Predicted effects of side-chain edits in a minibinder against a DED domain-containing protein

The target is a DED domain-containing protein from Didymodactylos carnosus, and the sequence used may be one domain of it.

Target sequence: MDNECEFRKILLDTKFKLSDDDKQNLMFIIGSDVAKNLENSELTKVFEALIQRNKLSSNDLNYLIVRLETIKRHDLAENLKRN

Starting minibinder, 67 residues: QSSEAEDDEEFERVVESLPEYQPIILEFAPKFKAPFRRAKRRSGGDVEAPRNLIAEKAALLKKLRAQ

In silico complex, binder last:
Amino acid sequence: MDNECEFRKILLDTKFKLSDDDKQNLMFIIGSDVAKNLENSELTKVFEALIQRNKLSSNDLNYLIVRLETIKRHDLAENLKRN
Amino acid sequence: QSSEAEDDEEFERVVESLPEYQPIILEFAPKFKAPFRRAKRRSGGDVEAPRNLIAEKAALLKKLRAQ
């Protein structure tokens, strides 16, 4: 099993569980760590940009966990902590 | 089509109405202006909805910074 493939599946599953309001808030608090033109981009592109900037990896999801907790999605943050 | 100067004046009045968030809003002002204009347009000119959105977004940044 490819850990990188499972990692990307986990991010995709997280995306599908976020409401539209959750996605907007999440992208608002991420925006300073990605290029400005990604603020209106689809969340998958934002995740890929975070991976390229070494903010997310299969071994370190803390960046996303903290932000999910910030927008009060503690359920999704806990799901990620189990990895 | 609306004037950016008119939107900026209204944005400043909203920020003045939120003194607890004013420092973080002013620090990141460009980040708030597009969401403000969208909320204003979506609400048909109602000022309460844009103000509530700005307060909500400011609270998110403030919470993130405190960690």

Everything below, structures and outcomes alike, was computed by a structural model and never measured, so read each effect as likely but unverified.

The first design changed two binder residues together: lysine 31 to alanine, on helix 3, and leucine 61 to threonine, on helix 4. In the starting design Lys31 hydrogen-bonded to the backbone of the target's Phe28 and lay against its ring, while Leu61 sat against the target's Phe28 and Ile29. Predicted annotation for the pair: strongly affinity-reducing. The model could no longer place the complex with confidence, so there are no new contacts to read. Both replacements are shorter, and they probably left the target's Phe28 less well covered. The starting design stayed the incumbent.

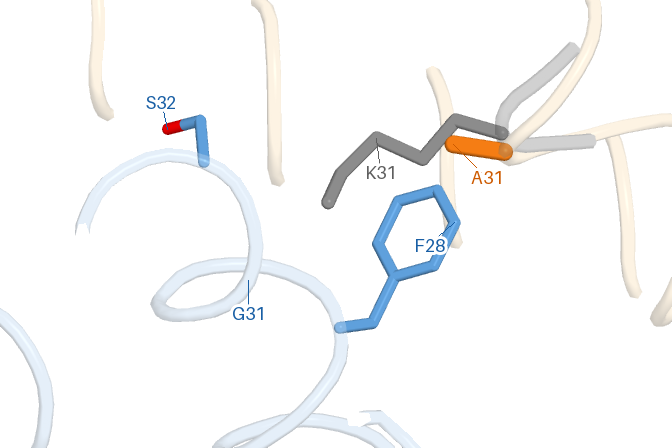
Close-up of lysine 31 to alanine laid onto the earlier design's pose, with the old side chain in gray, the new one in orange and the target's Phe28, Gly31 and Ser32 in blue. The close-ups each come from a single predicted structure, whose polar contacts are dashed; only those that persist from model to model count as bonds in the text.

The next design made a single edit at the same place, lysine 31 to leucine, again giving up the hydrogen bond to the backbone of the target's Phe28. Owing to this edit, the complex was predicted to strengthen, and the design became the incumbent. Leu31 settled against the target's Ser32, Lys36 and Asn37. Elsewhere, the binder's Phe28 and Leu61 now reached the target's Ser32, and the binder's Arg38 formed a salt bridge with the target's Glu39. A likely reason is that an uncharged, greasy side chain is easier to bury here than a lysine.

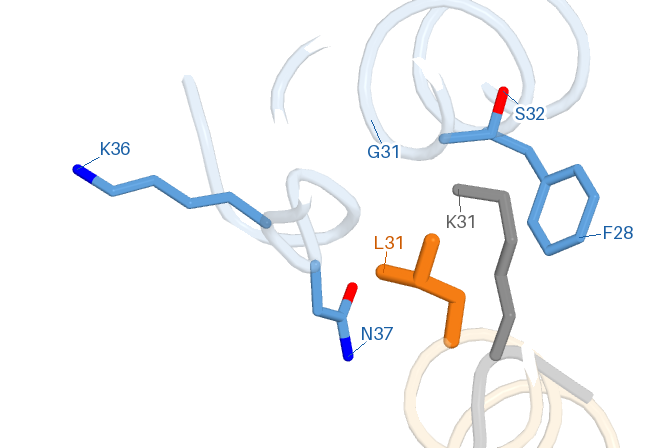
Close-up of lysine 31 to leucine, with the target's Phe28, Gly31, Ser32, Lys36 and Asn37.

Then came two edits on helix 3: phenylalanine 32 to histidine and alanine 34 to glutamate. The binder's Phe32 had been stacked against the target's Phe28, and Ala34 only grazed the target's Asn37 and Glu39. Next to the incumbent, this variant was predicted to bind the target far worse, with no trustworthy placement of the complex. Histidine is more polar than phenylalanine, and the new glutamate would sit near the target's own Glu39, so either could have hurt. The pair doesn't say which did. The incumbent was kept.

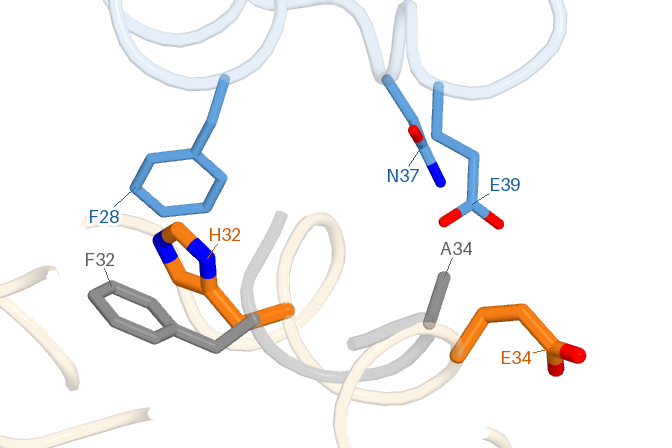
Close-up of phenylalanine 32 to histidine and alanine 34 to glutamate laid onto the earlier design's pose, with the target's Phe28, Asn37 and Glu39.

Another design combined phenylalanine 28 to leucine, leucine 61 to arginine, leucine 64 to tyrosine and glutamine 67 to asparagine, all in the binder. Before the edits, Phe28 touched the target's Ser32. Leu61 covered the target's Phe28, Ile29 and Ser32, Leu64 leaned on its Arg67, and Gln67 hydrogen-bonded to its Thr70. Predicted annotation for the set: strongly affinity-reducing, with the bound arrangement lost to the model. Putting a charged arginine where Leu61 met mostly apolar residues is a plausible contributor, but four edits at once can't be separated. The incumbent stood.

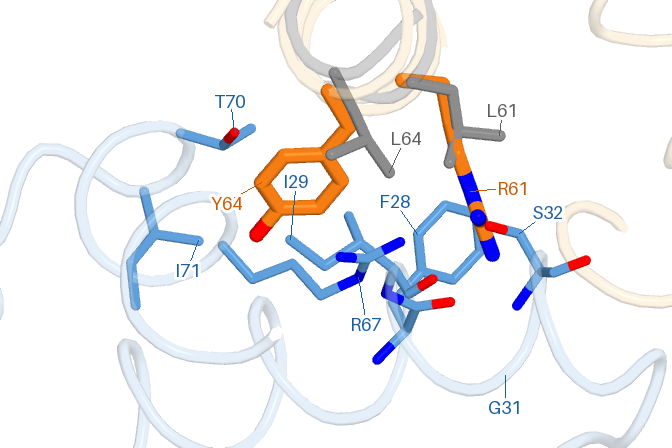
Close-up of leucine 64 to tyrosine and leucine 61 to arginine laid onto the earlier design's pose, with the target's Phe28, Ile29, Gly31, Ser32, Arg67, Thr70 and Ile71.

A single edit followed on helix 4, lysine 63 to glutamate. Lys63 had hydrogen-bonded to the backbone of the target's Glu69 and Thr70 and rested on Thr70. Owing to this edit, the complex was predicted to stay about as strong as before, so the incumbent was not replaced. Glu63 kept its contact with Thr70, lost the backbone hydrogen bonds and gained a salt bridge with the target's Lys72. One favorable interaction seems to have been traded for another.

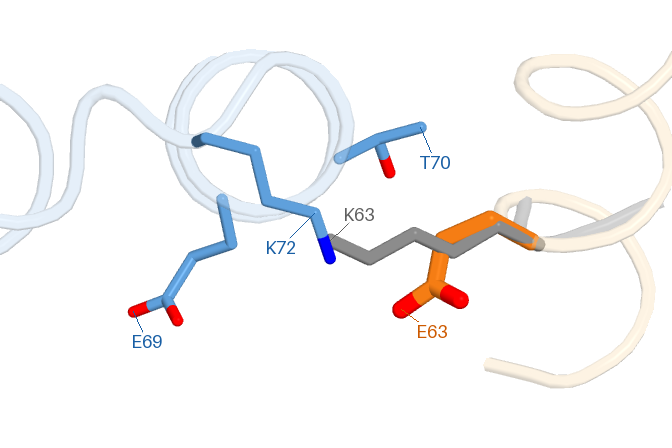
Close-up of lysine 63 to glutamate, with the target's Glu69, Thr70 and Lys72.

Next was leucine 61 to serine, alone. In the incumbent, Leu61 covered the target's Phe28, Ile29 and Ser32. Next to the incumbent, the Ser61 variant was predicted to bind the target far worse, and no reliable complex came out of the model. Because nothing else changed, this one does isolate the position. Serine is smaller and polar, and probably can't fill the space leucine occupied beside Phe28 and Ile29. The incumbent carried on.

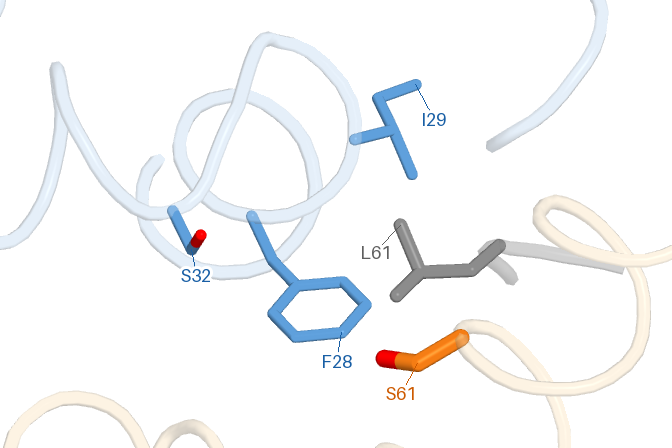
Close-up of leucine 61 to serine, with the target's Phe28, Ile29 and Ser32.

The following design paired phenylalanine 11 to leucine, on helix 1, with proline 35 to alanine, on helix 3. Phe11 had no lasting contact with the target, while Pro35 sat against the target's Phe28. Predicted annotation for the pair: affinity-enhancing, and this design became the incumbent. The contacts don't explain it well. Ala35 only brushed the target's Phe28, and the salt bridge between the binder's Arg38 and the target's Glu39 disappeared. Leu31 moved onto the target's Phe28 but away from its Lys36. Neither edit was tested alone, so the credit can't be assigned.

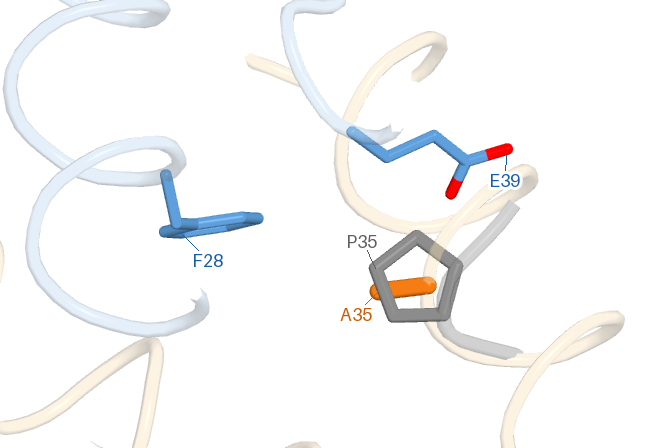
Close-up of proline 35 to alanine, with the target's Phe28 and Glu39.

Arginine 65 to glutamine, on helix 4, was tried by itself. Arg65 had no lasting contact with the target. Owing to this edit, the complex was predicted to hold about as well as before, and the incumbent remained. Gln65 made no lasting contact either, which fits a side chain that plays little direct part in binding.

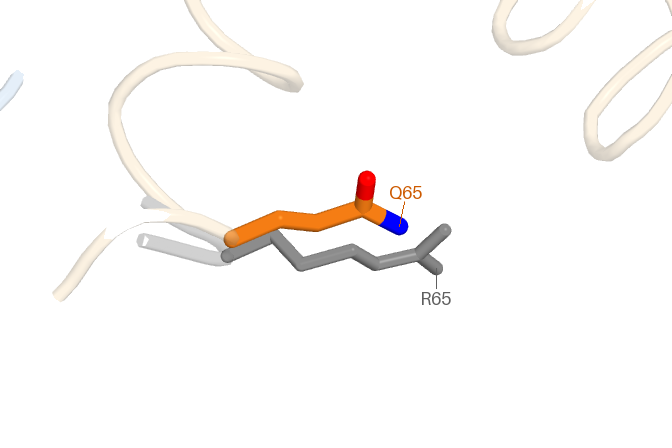
Close-up of arginine 65 to glutamine, where no target residue is close enough to be drawn.

Then position 31 was put back: leucine 31 to lysine, in the newer background. Leu31 had been sitting against the target's Phe28, Ser32 and Asn37. Next to the incumbent, the Lys31 variant was predicted to bind the target far worse, so leucine stayed. Lys31 hydrogen-bonded to the backbone of the target's Phe28 and Ile30 and still lay on Phe28, but the binder's Phe28 and Leu61 both lost the target's Ser32. Those hydrogen bonds apparently didn't make up for burying a charged side chain.

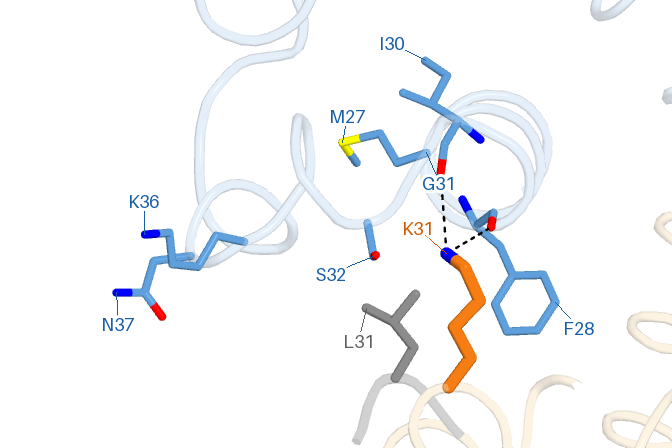
Close-up of leucine 31 to lysine, with the target's Met27, Phe28, Ile30, Gly31, Ser32, Lys36 and Asn37.

Two helix 4 edits came together next: lysine 57 to arginine and, again, lysine 63 to glutamate. Lys57 had hydrogen-bonded to the target's Asn25 and rested on its Phe28. Lys63 had hydrogen-bonded to the backbone of Glu69 and touched Thr70. Predicted annotation for the pair: roughly affinity-neutral, so the incumbent was kept. Arg57 repeated the contacts of Lys57, and Glu63 again held Thr70 and paired with the target's Lys72. The binder's Arg41 also gained a salt bridge with the target's Glu39, and its Glu56 a hydrogen bond to Asn25. Arginine probably stands in for lysine here because it keeps the positive charge and the reach.

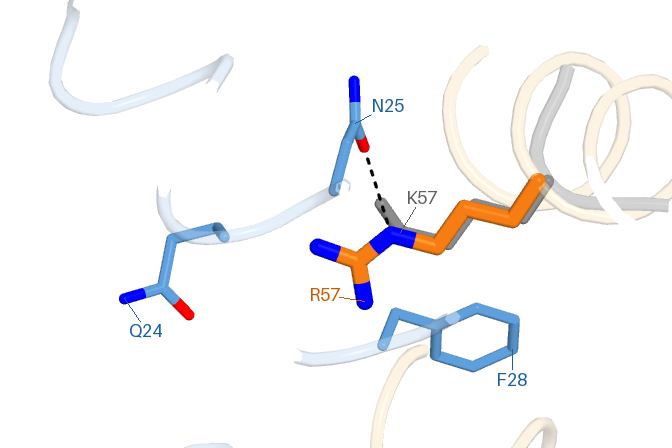
Close-up of lysine 57 to arginine, with the target's Gln24, Asn25 and Phe28.

A four-part design changed phenylalanine 32 to tyrosine, arginine 38 to histidine, arginine 42 to glutamate and leucine 64 to methionine. Phe32 had covered the target's Phe28 and Leu64 its Arg67. Arg38 skimmed the target's Gln24, Glu39 and Asn40, and Arg42 its Asp21. Owing to these edits, the complex was predicted to weaken severely, with no dependable placement, and the incumbent stood. Glutamate at 42 would put a negative charge near the target's Asp21, which may have been part of the problem. The mild-looking changes at 32 and 64 can't be judged from this design.

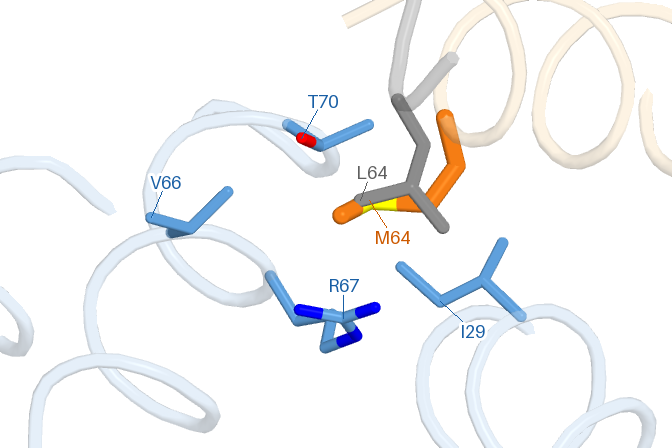
Close-up of leucine 64 to methionine, with the target's Ile29, Val66, Arg67 and Thr70.

Another set of four was glutamate 4 to arginine, glutamate 12 to aspartate, leucine 31 to arginine and arginine 65 to glutamine. Of these, only Leu31 had lasting contacts, with the target's Phe28, Ser32 and Asn37. Next to the incumbent, this variant was predicted to bind the target far worse, and it was dropped. Arg31 hydrogen-bonded to the backbone of the target's Phe28 and Ile29 and lay against Phe28 and Gly31. Meanwhile the binder's Phe28 and Leu61 lost Ser32, and its Leu60 lost Thr70. The result resembles the lysine one, so a charge at 31 is the likeliest culprit, though the helix 1 edits weren't tested separately.

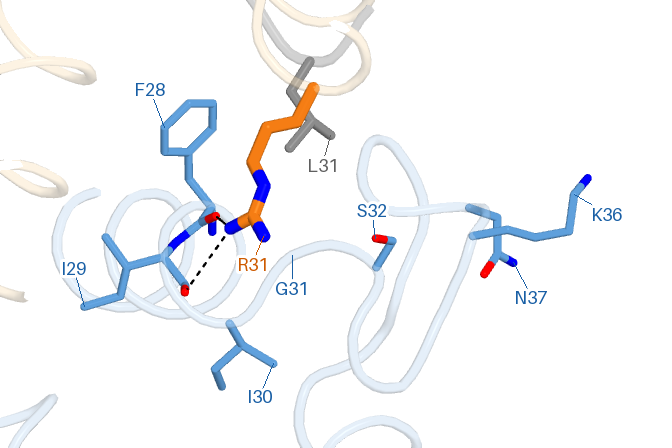
Close-up of leucine 31 to arginine, with the target's Phe28, Ile29, Ile30, Gly31, Ser32, Lys36 and Asn37.

Next, arginine 38 to tyrosine was joined with lysine 57 to asparagine. Arg38 only skimmed the target's Gln24, Glu39 and Asn40, whereas Lys57 hydrogen-bonded to Asn25 and rested on Phe28. Predicted annotation for the pair: strongly affinity-reducing, without a believable complex. The incumbent was unchanged. Asparagine is shorter than lysine and uncharged, so it may not have reached the same partners, but the tyrosine could also share the blame.

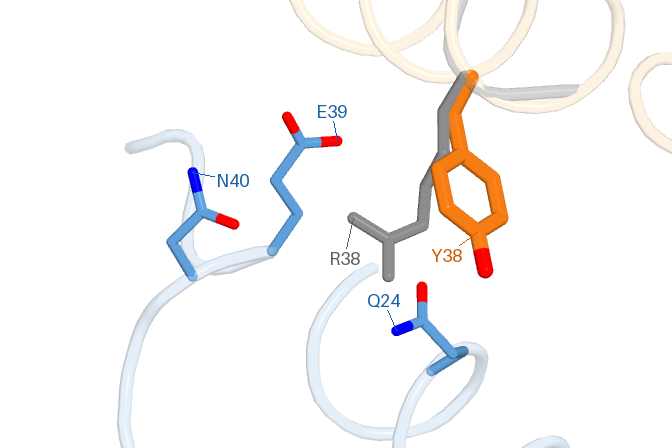
Close-up of arginine 38 to tyrosine laid onto the earlier design's pose, with the target's Gln24, Glu39 and Asn40.

The next design had four edits on helix 4: lysine 57 to arginine, alanine 59 to glycine, leucine 60 to methionine and lysine 63 to glutamate. Lys57 and Lys63 had the contacts already described, Ala59 had none that lasted, and Leu60 covered the target's Asn25, Ile29, Thr70 and Ile71. Owing to these edits, the complex was predicted to strengthen, and the design became the incumbent. Met60 kept all of Leu60's partners. Arg57 added a hydrogen bond to the backbone of Gln24, Glu63 paired with Lys72, and Ala35 now rested on the target's Phe28, while Gln67 lost its hydrogen bond to Thr70. The 57 and 63 edits without the other two had come out about level, so the gain seems to need glycine 59, methionine 60 or both.

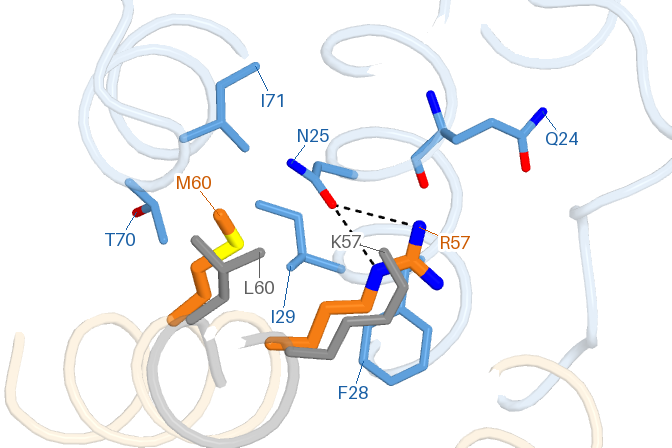
Close-up of leucine 60 to methionine and lysine 57 to arginine, with the target's Gln24, Asn25, Phe28, Ile29, Thr70 and Ile71.

Four binder edits were then combined: phenylalanine 28 to isoleucine, leucine 31 to threonine, phenylalanine 32 to asparagine and leucine 64 to arginine. Phe28 touched the target's Ser32; Leu31 covered Phe28, Ser32 and Asn37; Phe32 covered Phe28; and Leu64 now reached Ile29, Arg67 and Thr70. Next to the incumbent, this variant was predicted to bind the target far worse, with no credible bound form. Much of the greasy surface was swapped for polar or charged groups, which probably explains it as a whole but not edit by edit. The incumbent stayed.

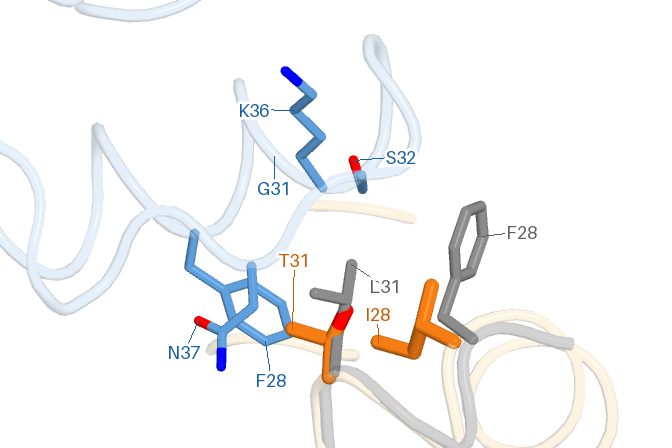
Close-up of leucine 31 to threonine and phenylalanine 28 to isoleucine laid onto the earlier design's pose, with the target's Phe28, Gly31, Ser32, Lys36 and Asn37.

Leucine 31 to tyrosine came next, together with arginine 57 to glutamate. Leu31 had the same partners as before, and Arg57 hydrogen-bonded to Asn25 and to the backbone of Gln24 while lying on the target's Phe28. Predicted annotation for the pair: strongly affinity-reducing, and the model gave no firm complex. Glutamate reverses the charge at 57 and probably can't replace arginine's contacts, but the bulkier tyrosine may have mattered too. Neither edit was kept.

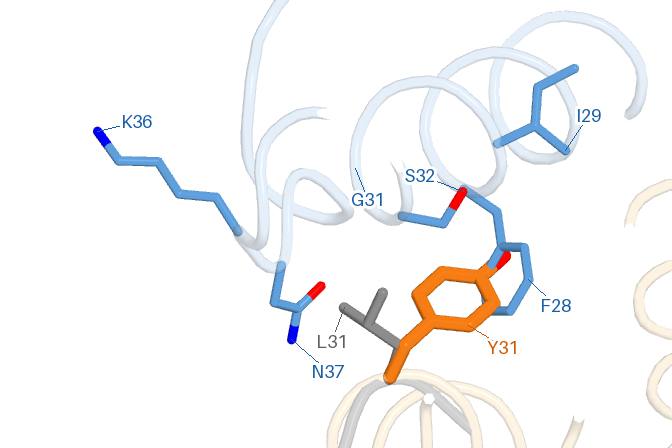
Close-up of leucine 31 to tyrosine laid onto the earlier design's pose, with the target's Phe28, Ile29, Gly31, Ser32, Lys36 and Asn37.

Another pair was phenylalanine 32 to glutamine with leucine 64 to lysine. Phe32 had covered the target's Phe28, and Leu64 its Ile29, Arg67 and Thr70. Owing to these edits, the complex was predicted to weaken severely, again with no confident arrangement, and the incumbent held. Lysine at 64 would bring a positive charge close to the target's Arg67, and glutamine gives up an aromatic ring. Either might be enough.

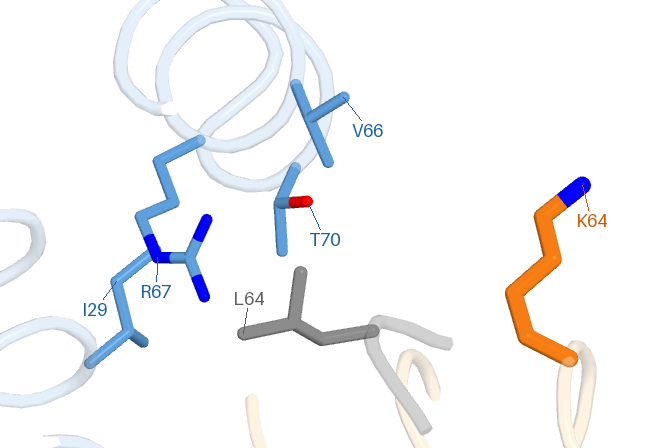
Close-up of leucine 64 to lysine laid onto the earlier design's pose, with the target's Ile29, Val66, Arg67 and Thr70.

Position 64 was then edited alone, leucine 64 to tryptophan, with the same starting contacts to Ile29, Arg67 and Thr70. Next to the incumbent, the Trp64 variant was predicted to bind the target far worse, and the bound form could not be modelled reliably. Tryptophan is apolar enough, so its size is the likelier trouble. The incumbent was retained.

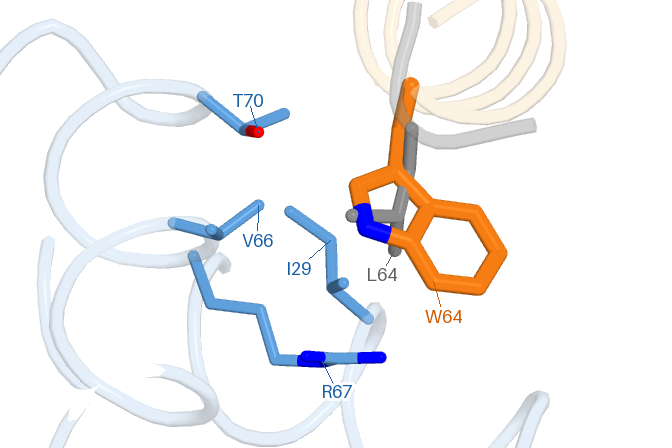
Close-up of leucine 64 to tryptophan, with the target's Ile29, Val66, Arg67 and Thr70.

One more design paired phenylalanine 28 to isoleucine with leucine 31 to phenylalanine. The binder's Phe28 had touched the target's Ser32, and Leu31 had covered Phe28, Ser32 and Asn37. Predicted annotation for the pair: affinity-reducing, though not as drastically as many of the others. Phe31 lay against the target's Phe28, Gly31, Ser32, Ala35 and Lys36, but Ile28 merely grazed Ser32. Broader contact at 31 didn't bring a predicted gain, and the contacts alone don't settle why. The incumbent was not replaced.

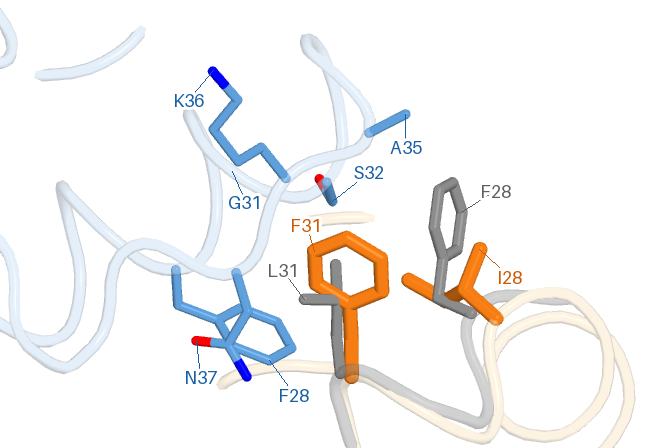
Close-up of leucine 31 to phenylalanine and phenylalanine 28 to isoleucine, with the target's Phe28, Gly31, Ser32, Ala35, Lys36 and Asn37.

That leaves the design with leucine 11, leucine 31, alanine 35, arginine 57, glycine 59, methionine 60 and glutamate 63 as the overall best, predicted to bind far better than the starting one.

Final design: QSSEAEDDEELERVVESLPEYQPIILEFAPLFKAAFRRAKRRSGGDVEAPRNLIAERAGMLKELRAQ

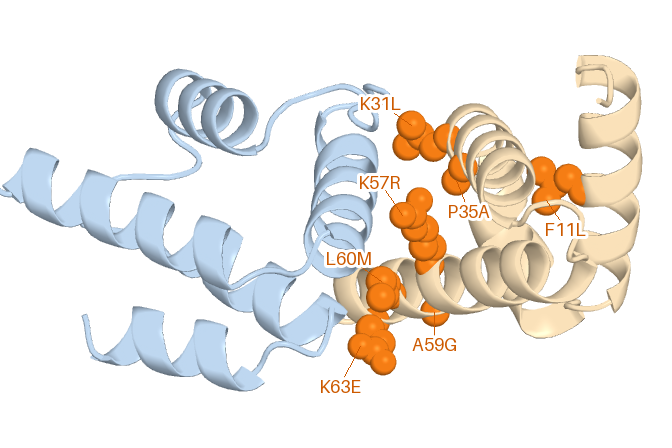
The whole final complex, with the target in pale blue, the binder in pale orange and the side chains that differ from the start as orange spheres.

What the predictions favor for this target is a greasy patch from binder helices 3 and 4 over the target's Phe28 and Ile29, with polar contacts around it. Leucine at 31 is the clearest lesson: it beat lysine in both directions, and every other residue tried there came out worse, though always alongside other edits. Leucine at 61 also looks essential, since serine alone was enough to spoil the complex. At 64, keep leucine: tryptophan failed on its own, and tyrosine, methionine, arginine and lysine failed in combinations.

Phenylalanine at 32 and at 28 is the safe choice, but no edit at either was tested alone. At 57, use a long, positively charged side chain that can reach the target's Asn25; asparagine and glutamate appeared only in failed pairs. Methionine at 60 keeps leucine's contacts and, with glycine 59, came with a predicted gain. Position 63 accepts lysine or glutamate, the latter pairing with the target's Lys72, and position 65 seems free to vary. Above all, avoid placing a charge at 31 for the sake of a backbone hydrogen bond, and avoid trimming the leucine at 61.